The target is a bacterial cupin domain-containing protein.

Target sequence: MPLLHATDHQSFDIPGTRFTGLAAPSRGASETATWRLNVQPGTAGTPHRVTREEIFVALSGTAQATLNGEVLDIPAGDTLIVPASSTFALANPYDAPFEAIAIFPVGGEFVVGDAAPFTLPWAR

Starting nanobody, numbered sequentially along the chain: QVQLVESGGGLVQAGGSLRLSCAASGSLKDFYQLGWYRQAPGKQREVVATSFYDLFTSYADSVKGRFTISRDNDKNTVDLQMNNLKPEDTADYYCRAMKVRGGDNIKEYWGQGTQVTVSS

A model of the two together, with the target as the first chain:
Amino acid sequence: MPLLHATDHQSFDIPGTRFTGLAAPSRGASETATWRLNVQPGTAGTPHRVTREEIFVALSGTAQATLNGEVLDIPAGDTLIVPASSTFALANPYDAPFEAIAIFPVGGEFVVGDAAPFTLPWAR
Amino acid sequence: QVQLVESGGGLVQAGGSLRLSCAASGSLKDFYQLGWYRQAPGKQREVVATSFYDLFTSYADSVKGRFTISRDNDKNTVDLQMNNLKPEDTADYYCRAMKVRGGDNIKEYWGQGTQVTVSS
């Protein structure tokens, strides 16, 4: 079914951040995965590397990205392109929640520390 | 500062099981990655298993299907269940915990290790 209902979305939580899966292979998308993220005030970003290009479309609040060592603010309305093989962390040191849509190719992987690359649970 | 203390190592025959436990002196909730590493005599330390928060786990190819990492945030422990042990699993096993200090600064903590010997 090409229309995915909001009542069927699945959320995944880590301290300070909620990920809500939207489109993914398990839900019928063959080429592009998408998810929503909500990053609460004071949340530190986890350093990681992406194997494919990842795009963030900021909807509300402001986040602070560290992209290949460079620090950038992402206010609502802005779009961030995270190139493949980039090192990236997304934090919210500000006082309002940050919301964004993330867009990532199916088959893209996440690398944290020494772990083997893996597909994000909300993008499967 | 968090201290990590491993336990559960020992001598076991091939095909046997052991459960290693890593007790932390403080909360593990904010550590984005917890892991077990091992170092055999004369070899470099290698990753065995990792846990990204409570969301997913990753394993070295040599231990997939035999080892299981788990964490208990209430007890501040991270365990490694090792089944179907082989002589090549003989090593010192170390617990590691990693968290972010700010930006891309990382703070990591290591345990002192526990010895596992698997006899043939």

All structures were computed, and every shift in binding reflects a model's assessment of the predicted interface rather than a measurement.

For this binder, the CDR2 change Y53M was predicted to hinder binding severely. In the starting design, which served as the first baseline, Tyr53 lay against the target's Ile14 and Pro15. With methionine the model could not place the binder reliably, so the new contacts were unknown. A flat aromatic ring often pairs well with proline, and a flexible chain may have been a poor substitute.

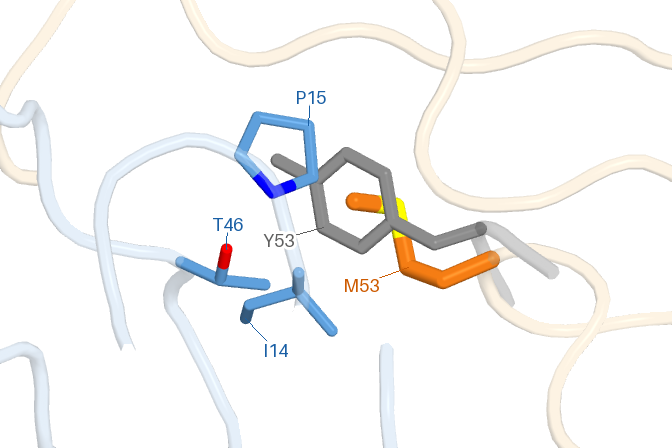
Y53M beside the target's Ile14, Pro15 and Thr46, with the old side chain in gray, the new one in orange and target residues in blue. Each close-up shows one of several predicted models, with close polar atoms joined by dashes; the text counts only contacts that most of the models share.

A second CDR2 change, S58D, weakened predicted binding. The binder's Ser58 had made a hydrogen bond to the backbone of the target's Ala116, whereas aspartate only grazed that residue. A hydroxyl can donate a hydrogen bond and a carboxylate cannot, which may explain the loss.

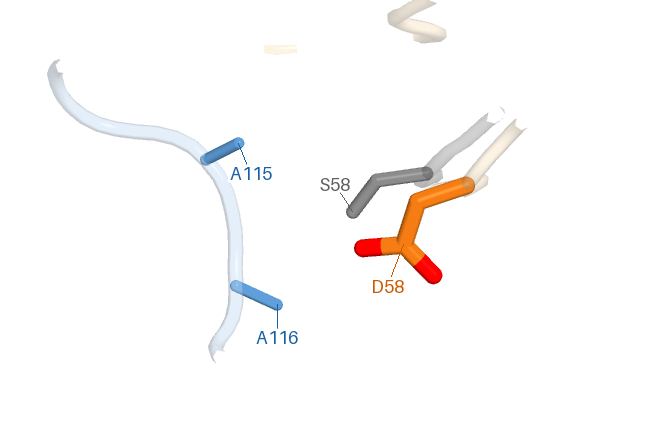
S58D with the target's Ala115 and Ala116.

Upon Q33L in CDR1, the complex was predicted to form about as readily as before. The binder's Gln33 had both rested on the target's Val112 and hydrogen-bonded to its backbone. Leucine gave up the bond but lay against Val112 and Ala115, so nonpolar contact seemed to make up the difference. The baseline kept glutamine.

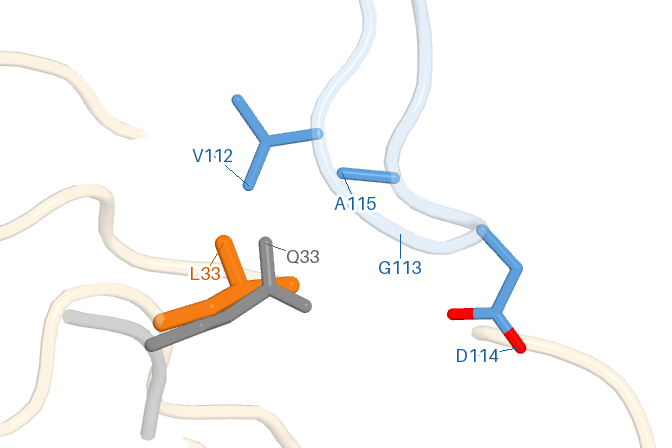
Q33L next to the target's loop from Val112 to Ala115.

For this binder, Y32H, also in CDR1, was computed to be a large setback. Tyr32 had bridged separate stretches of the target, touching Thr46 and Pro47 on one and Val112 on the other. The histidine variant yielded no dependable model of the complex. Its smaller, more polar ring was perhaps unable to cover this largely nonpolar surface.

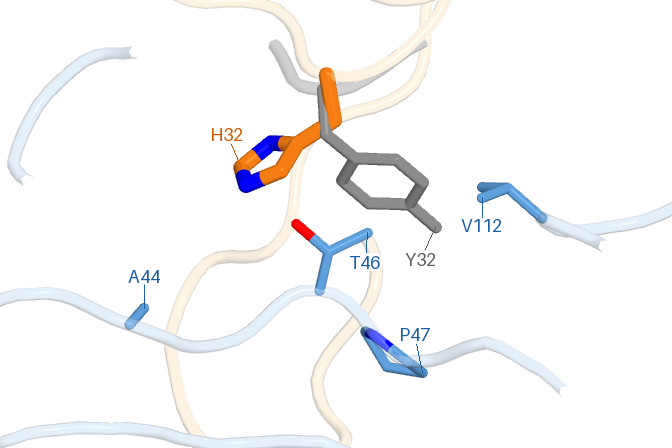
Y32H among the target's Ala44, Thr46, Pro47 and Val112.

The ring-enlarging change Y53W in the binder weakened predicted binding. Tryptophan retained the tyrosine's contacts with the target's Ile14 and Pro15 and also reached Thr46, but the surrounding interface shifted. The binder's Gln33 lost its hydrogen bond and packing with Val112, and its Leu55 left Trp122. In exchange, its Val47 and Phe52 met the target's Ala115, and its Phe56 met Leu120. The larger ring appeared to fit only at its neighbors' expense.

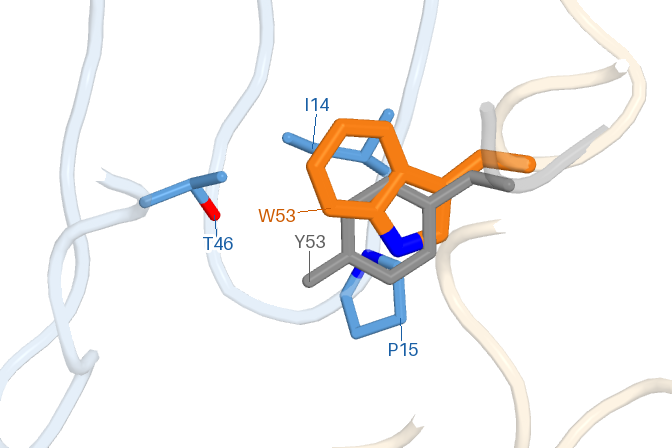
Y53W with the target's Ile14, Pro15 and Thr46.

Upon L55H in CDR2, the modelled complex formed far less readily. The binder's Leu55 had occupied a hydrophobic patch made by the target's Phe12, Ile14 and Trp122. Histidine stayed on Phe12 and hydrogen-bonded to the backbone of Asp13, but no longer touched Ile14 or Trp122. The new polar bond was apparently poor compensation for leaving those nonpolar side chains uncovered.

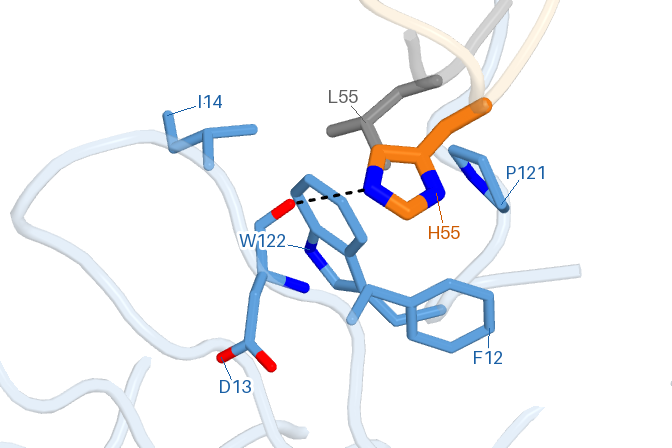
L55H near the target's Phe12, Asp13, Ile14, Pro121 and Trp122.

For this binder, Y32P, Y53L and D104R together were predicted to hinder binding greatly. They removed the tyrosine on the target's Thr46, Pro47 and Val112, the tyrosine on Ile14 and Pro15, and a CDR3 aspartate that touched Thr66. No trustworthy arrangement of the complex emerged. Both tyrosine positions had already proved sensitive, but the damage could not be assigned to any one change.

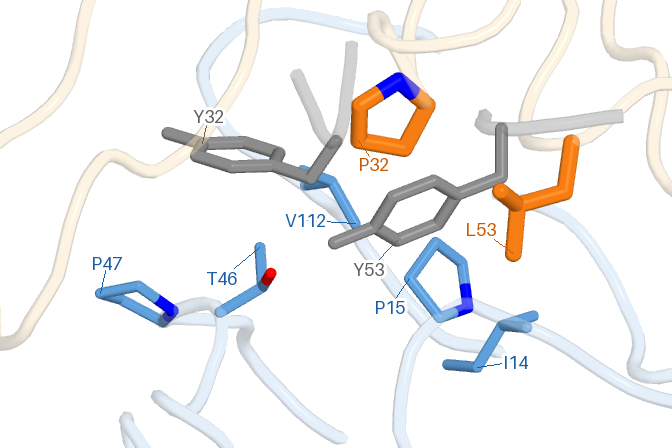
Y53L and Y32P with the target's Ile14, Pro15, Thr46, Pro47 and Val112.

The CDR2 change F56M in the binder strengthened predicted binding. Phenylalanine had touched only the target's Phe118, while methionine kept that contact and extended to Pro121 and Arg124. A flexible, unbranched side chain probably followed this loop more easily than a rigid ring could. The variant became the baseline.

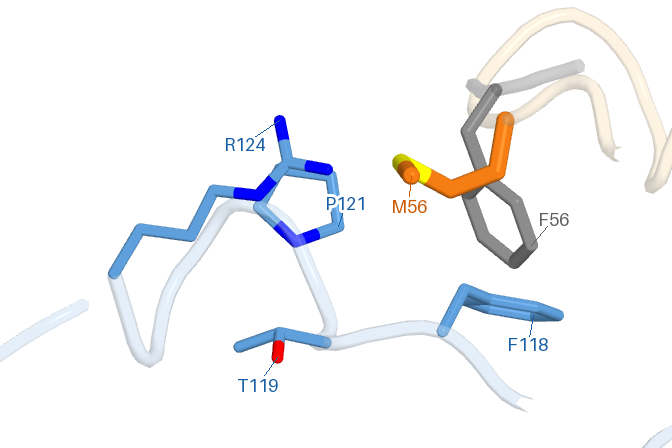
F56M alongside the target's Phe118, Thr119, Pro121 and Arg124.

Upon R96E, V100T and I106V, all in CDR3, the complex was expected to form about as readily as the baseline. The binder's Arg96 had formed a salt bridge with the target's Asp114, and glutamate found no lasting partner. Thr100 and Val106 preserved their predecessors' contacts with the target's Ala44 and Pro47, respectively, and the binder's Met98 gained one with Gly113. Either the salt bridge contributed little or the other differences offset its loss. None of these changes was retained.

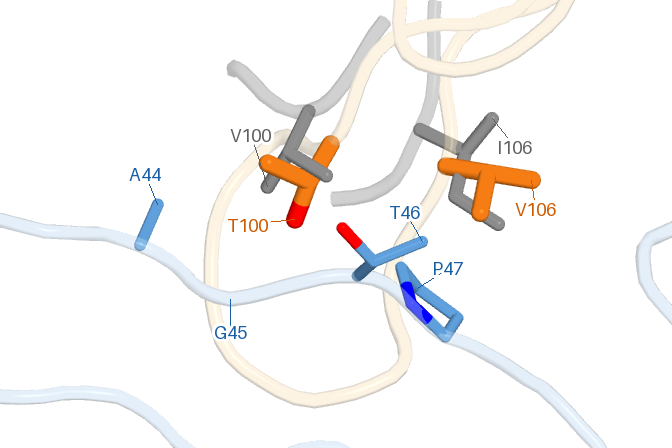
V100T and I106V beside the target's loop from Ala44 to Pro47.

For this binder, L55I was neutral in predicted binding. In the current baseline Leu55 lay on the target's Ile14 and Trp122, and isoleucine did the same. Unlike histidine, it preserved the size and hydrophobicity of leucine, which seemed to matter more than where the chain branched. Leucine stayed.

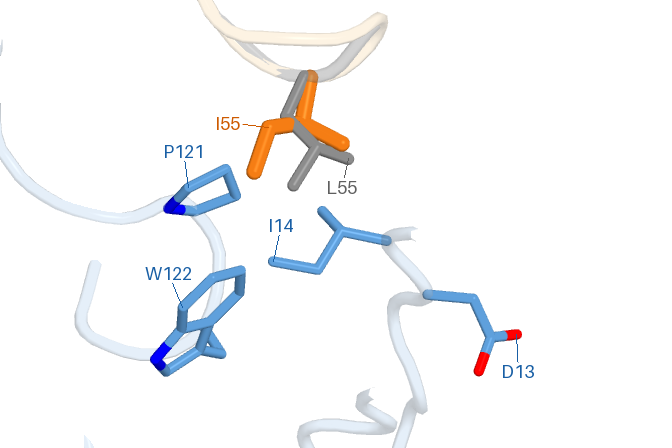
L55I with the target's Asp13, Ile14, Pro121 and Trp122.

The charge-introducing change Y53R in the binder sharply weakened predicted binding. Like tyrosine, arginine touched the target's Ile14 and Pro15, and it added a hydrogen bond to Thr46, so the contacts alone did not explain the result. Holding a charge against a nonpolar surface may have been costly. Taken with methionine and tryptophan, it suggested a site suited to a ring of about tyrosine's size.

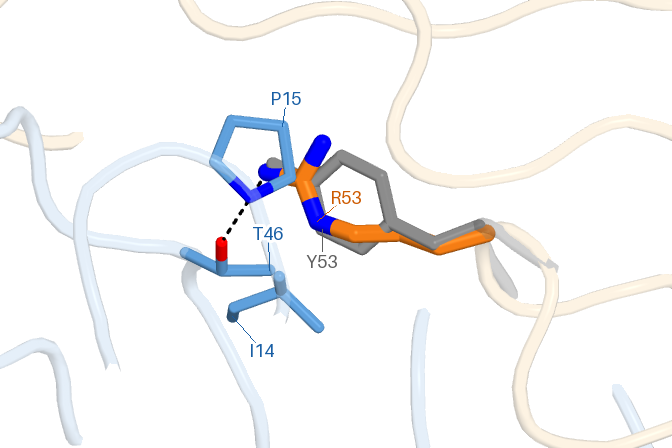
Y53R against the target's Ile14, Pro15 and Thr46.

Upon Q33L, now made in the baseline carrying Met56, the modelled complex again formed about as readily. Leucine remained against the target's Val112 without glutamine's backbone hydrogen bond, and this time without reaching Ala115. The bond therefore looked dispensable so long as Val112 stayed covered. Glutamine was again kept.

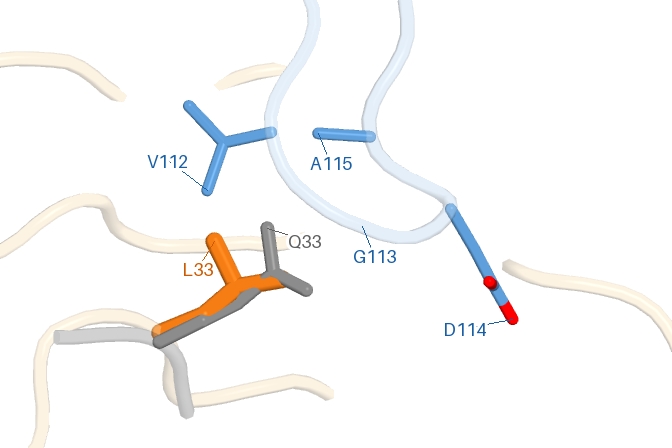
Q33L with the target's Val112, Gly113, Asp114 and Ala115.

For this binder, D104F in CDR3 was predicted to help binding. In this baseline the aspartate had touched and hydrogen-bonded to the target's Thr66 alone. Phenylalanine spread across Gly45, Gln64, Ala65, Thr66, Ala89 and Ala91. Nearby, the binder's Val100 gained contact with the target's Gly45, and its Gly103 made a backbone-to-backbone hydrogen bond with the same residue. The mostly small side chains here probably left room for a broad ring to lie close to the strands. The variant became the baseline.

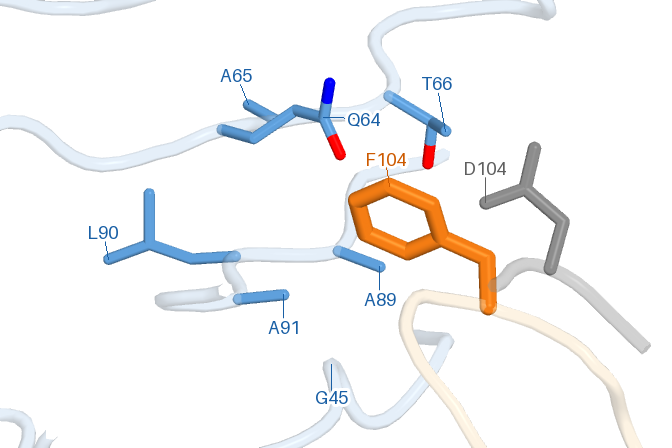
D104F over the target's Gly45, Gln64, Ala65, Thr66, Ala89 and Ala91.

The conservative change L55I, repeated in the binder carrying Phe104, left predicted binding essentially as it was. Isoleucine held on to the target's Ile14 and touched Pro121 in place of Trp122. One nonpolar contact seemed to stand in for another, and the baseline kept leucine.

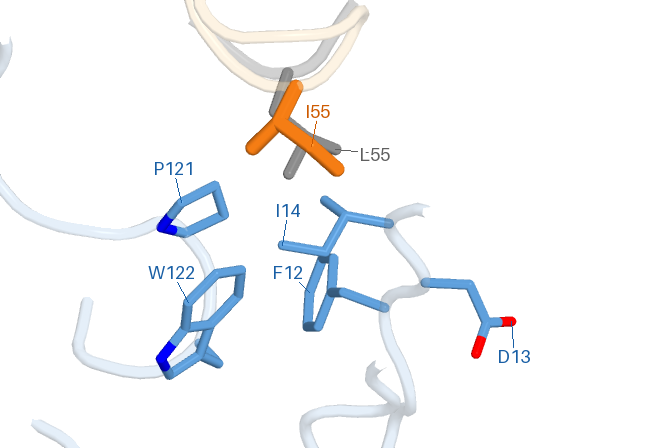
L55I among the target's Phe12, Asp13, Ile14, Pro121 and Trp122.

Upon K29R in CDR1, M56E in CDR2 and V100A in CDR3, the complex was predicted to form more readily. The binder's Arg29, like the lysine before it, only brushed the target's Pro15. Glu56 kept methionine's contact with Phe118, gave up Pro121, and turned simple contact with Arg124 into a salt bridge. Ala100 merely skimmed Ala44, Gly45 and Pro47, where valine had rested on the first two.

Elsewhere, the binder's Phe52 gained the target's Thr46, its Phe104 moved off Gly45 and Gln64 toward Pro47 and Thr87, and its Gly103 lost the backbone bond to Gly45. The salt bridge was a plausible source of the improvement, but so was this repacking, and no variant separated the changes. All three passed into the baseline.

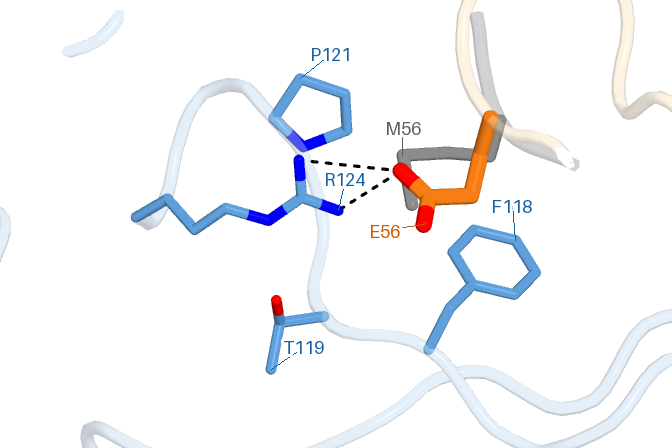
M56E with the target's Phe118, Thr119, Pro121 and Arg124.

For this binder, S58R was computed to be roughly neutral. Ser58 had touched the target's Ala115 and hydrogen-bonded to the backbone of Ala116. Arginine instead lay along Ala116 and Phe118 and bonded to the backbone of Pro117. Both serine and arginine can donate to a backbone carbonyl, which may be why this change was tolerated when aspartate was not. Serine was retained.

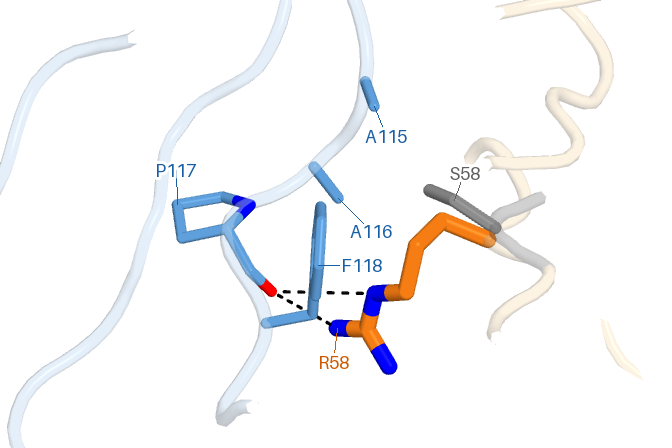
S58R along the target's Ala115, Ala116, Pro117 and Phe118.

The best design overall differed from the start by K29R, F56E (by way of methionine), V100A and D104F. It had a confidently modelled interface and far better predicted binding than the starting nanobody.

Final sequence: QVQLVESGGGLVQAGGSLRLSCAASGSLRDFYQLGWYRQAPGKQREVVATSFYDLETSYADSVKGRFTISRDNDKNTVDLQMNNLKPEDTADYYCRAMKARGGFNIKEYWGQGTQVTVSS

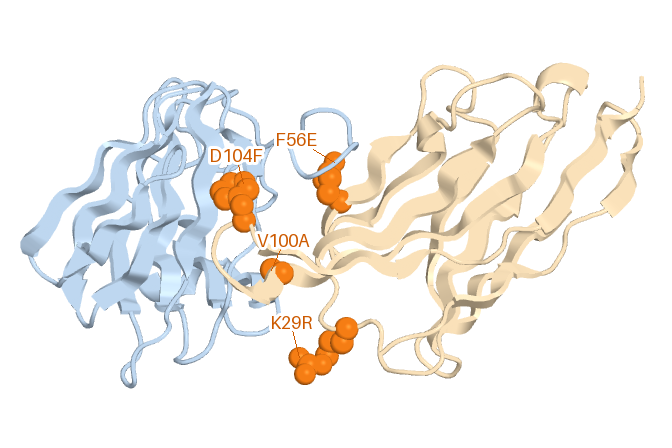
The whole final complex, with the target in pale blue, the binder in pale orange and the side chains that differ from the start as orange spheres.

Against this target, the predictions favored aromatic and aliphatic side chains on its nonpolar patches. The binder's Tyr32 covered the target's Thr46, Pro47 and Val112, and its Tyr53 covered Ile14 and Pro15, and every variant that replaced either fared worse. Binder position 55 suited leucine or isoleucine against the target's Ile14. At position 104, phenylalanine outdid aspartate and finally lay on the target's Pro47, Thr66, Thr87, Phe88 and Ala89.

Along the target's loop from Val112 to Arg124, the predictions allowed more variety. Binder position 56 favored a flexible side chain that touched Phe118 and reached Arg124, either methionine or, alongside other changes, glutamate. Position 58 accepted a hydrogen-bond donor facing the target's backbone, and position 33 accepted glutamine or leucine on Val112. The binder's Tyr37 and Arg96 engaged the target's Asp114, and its Phe52 lay on Thr46, Val112 and Phe118, though none of these was tested alone.

The modelled results argued against histidine at binder positions 32 and 55, aspartate at 58, and methionine, tryptophan or arginine at 53. They also argued against trading a well-fitted nonpolar side chain for a polar one merely to gain a hydrogen bond.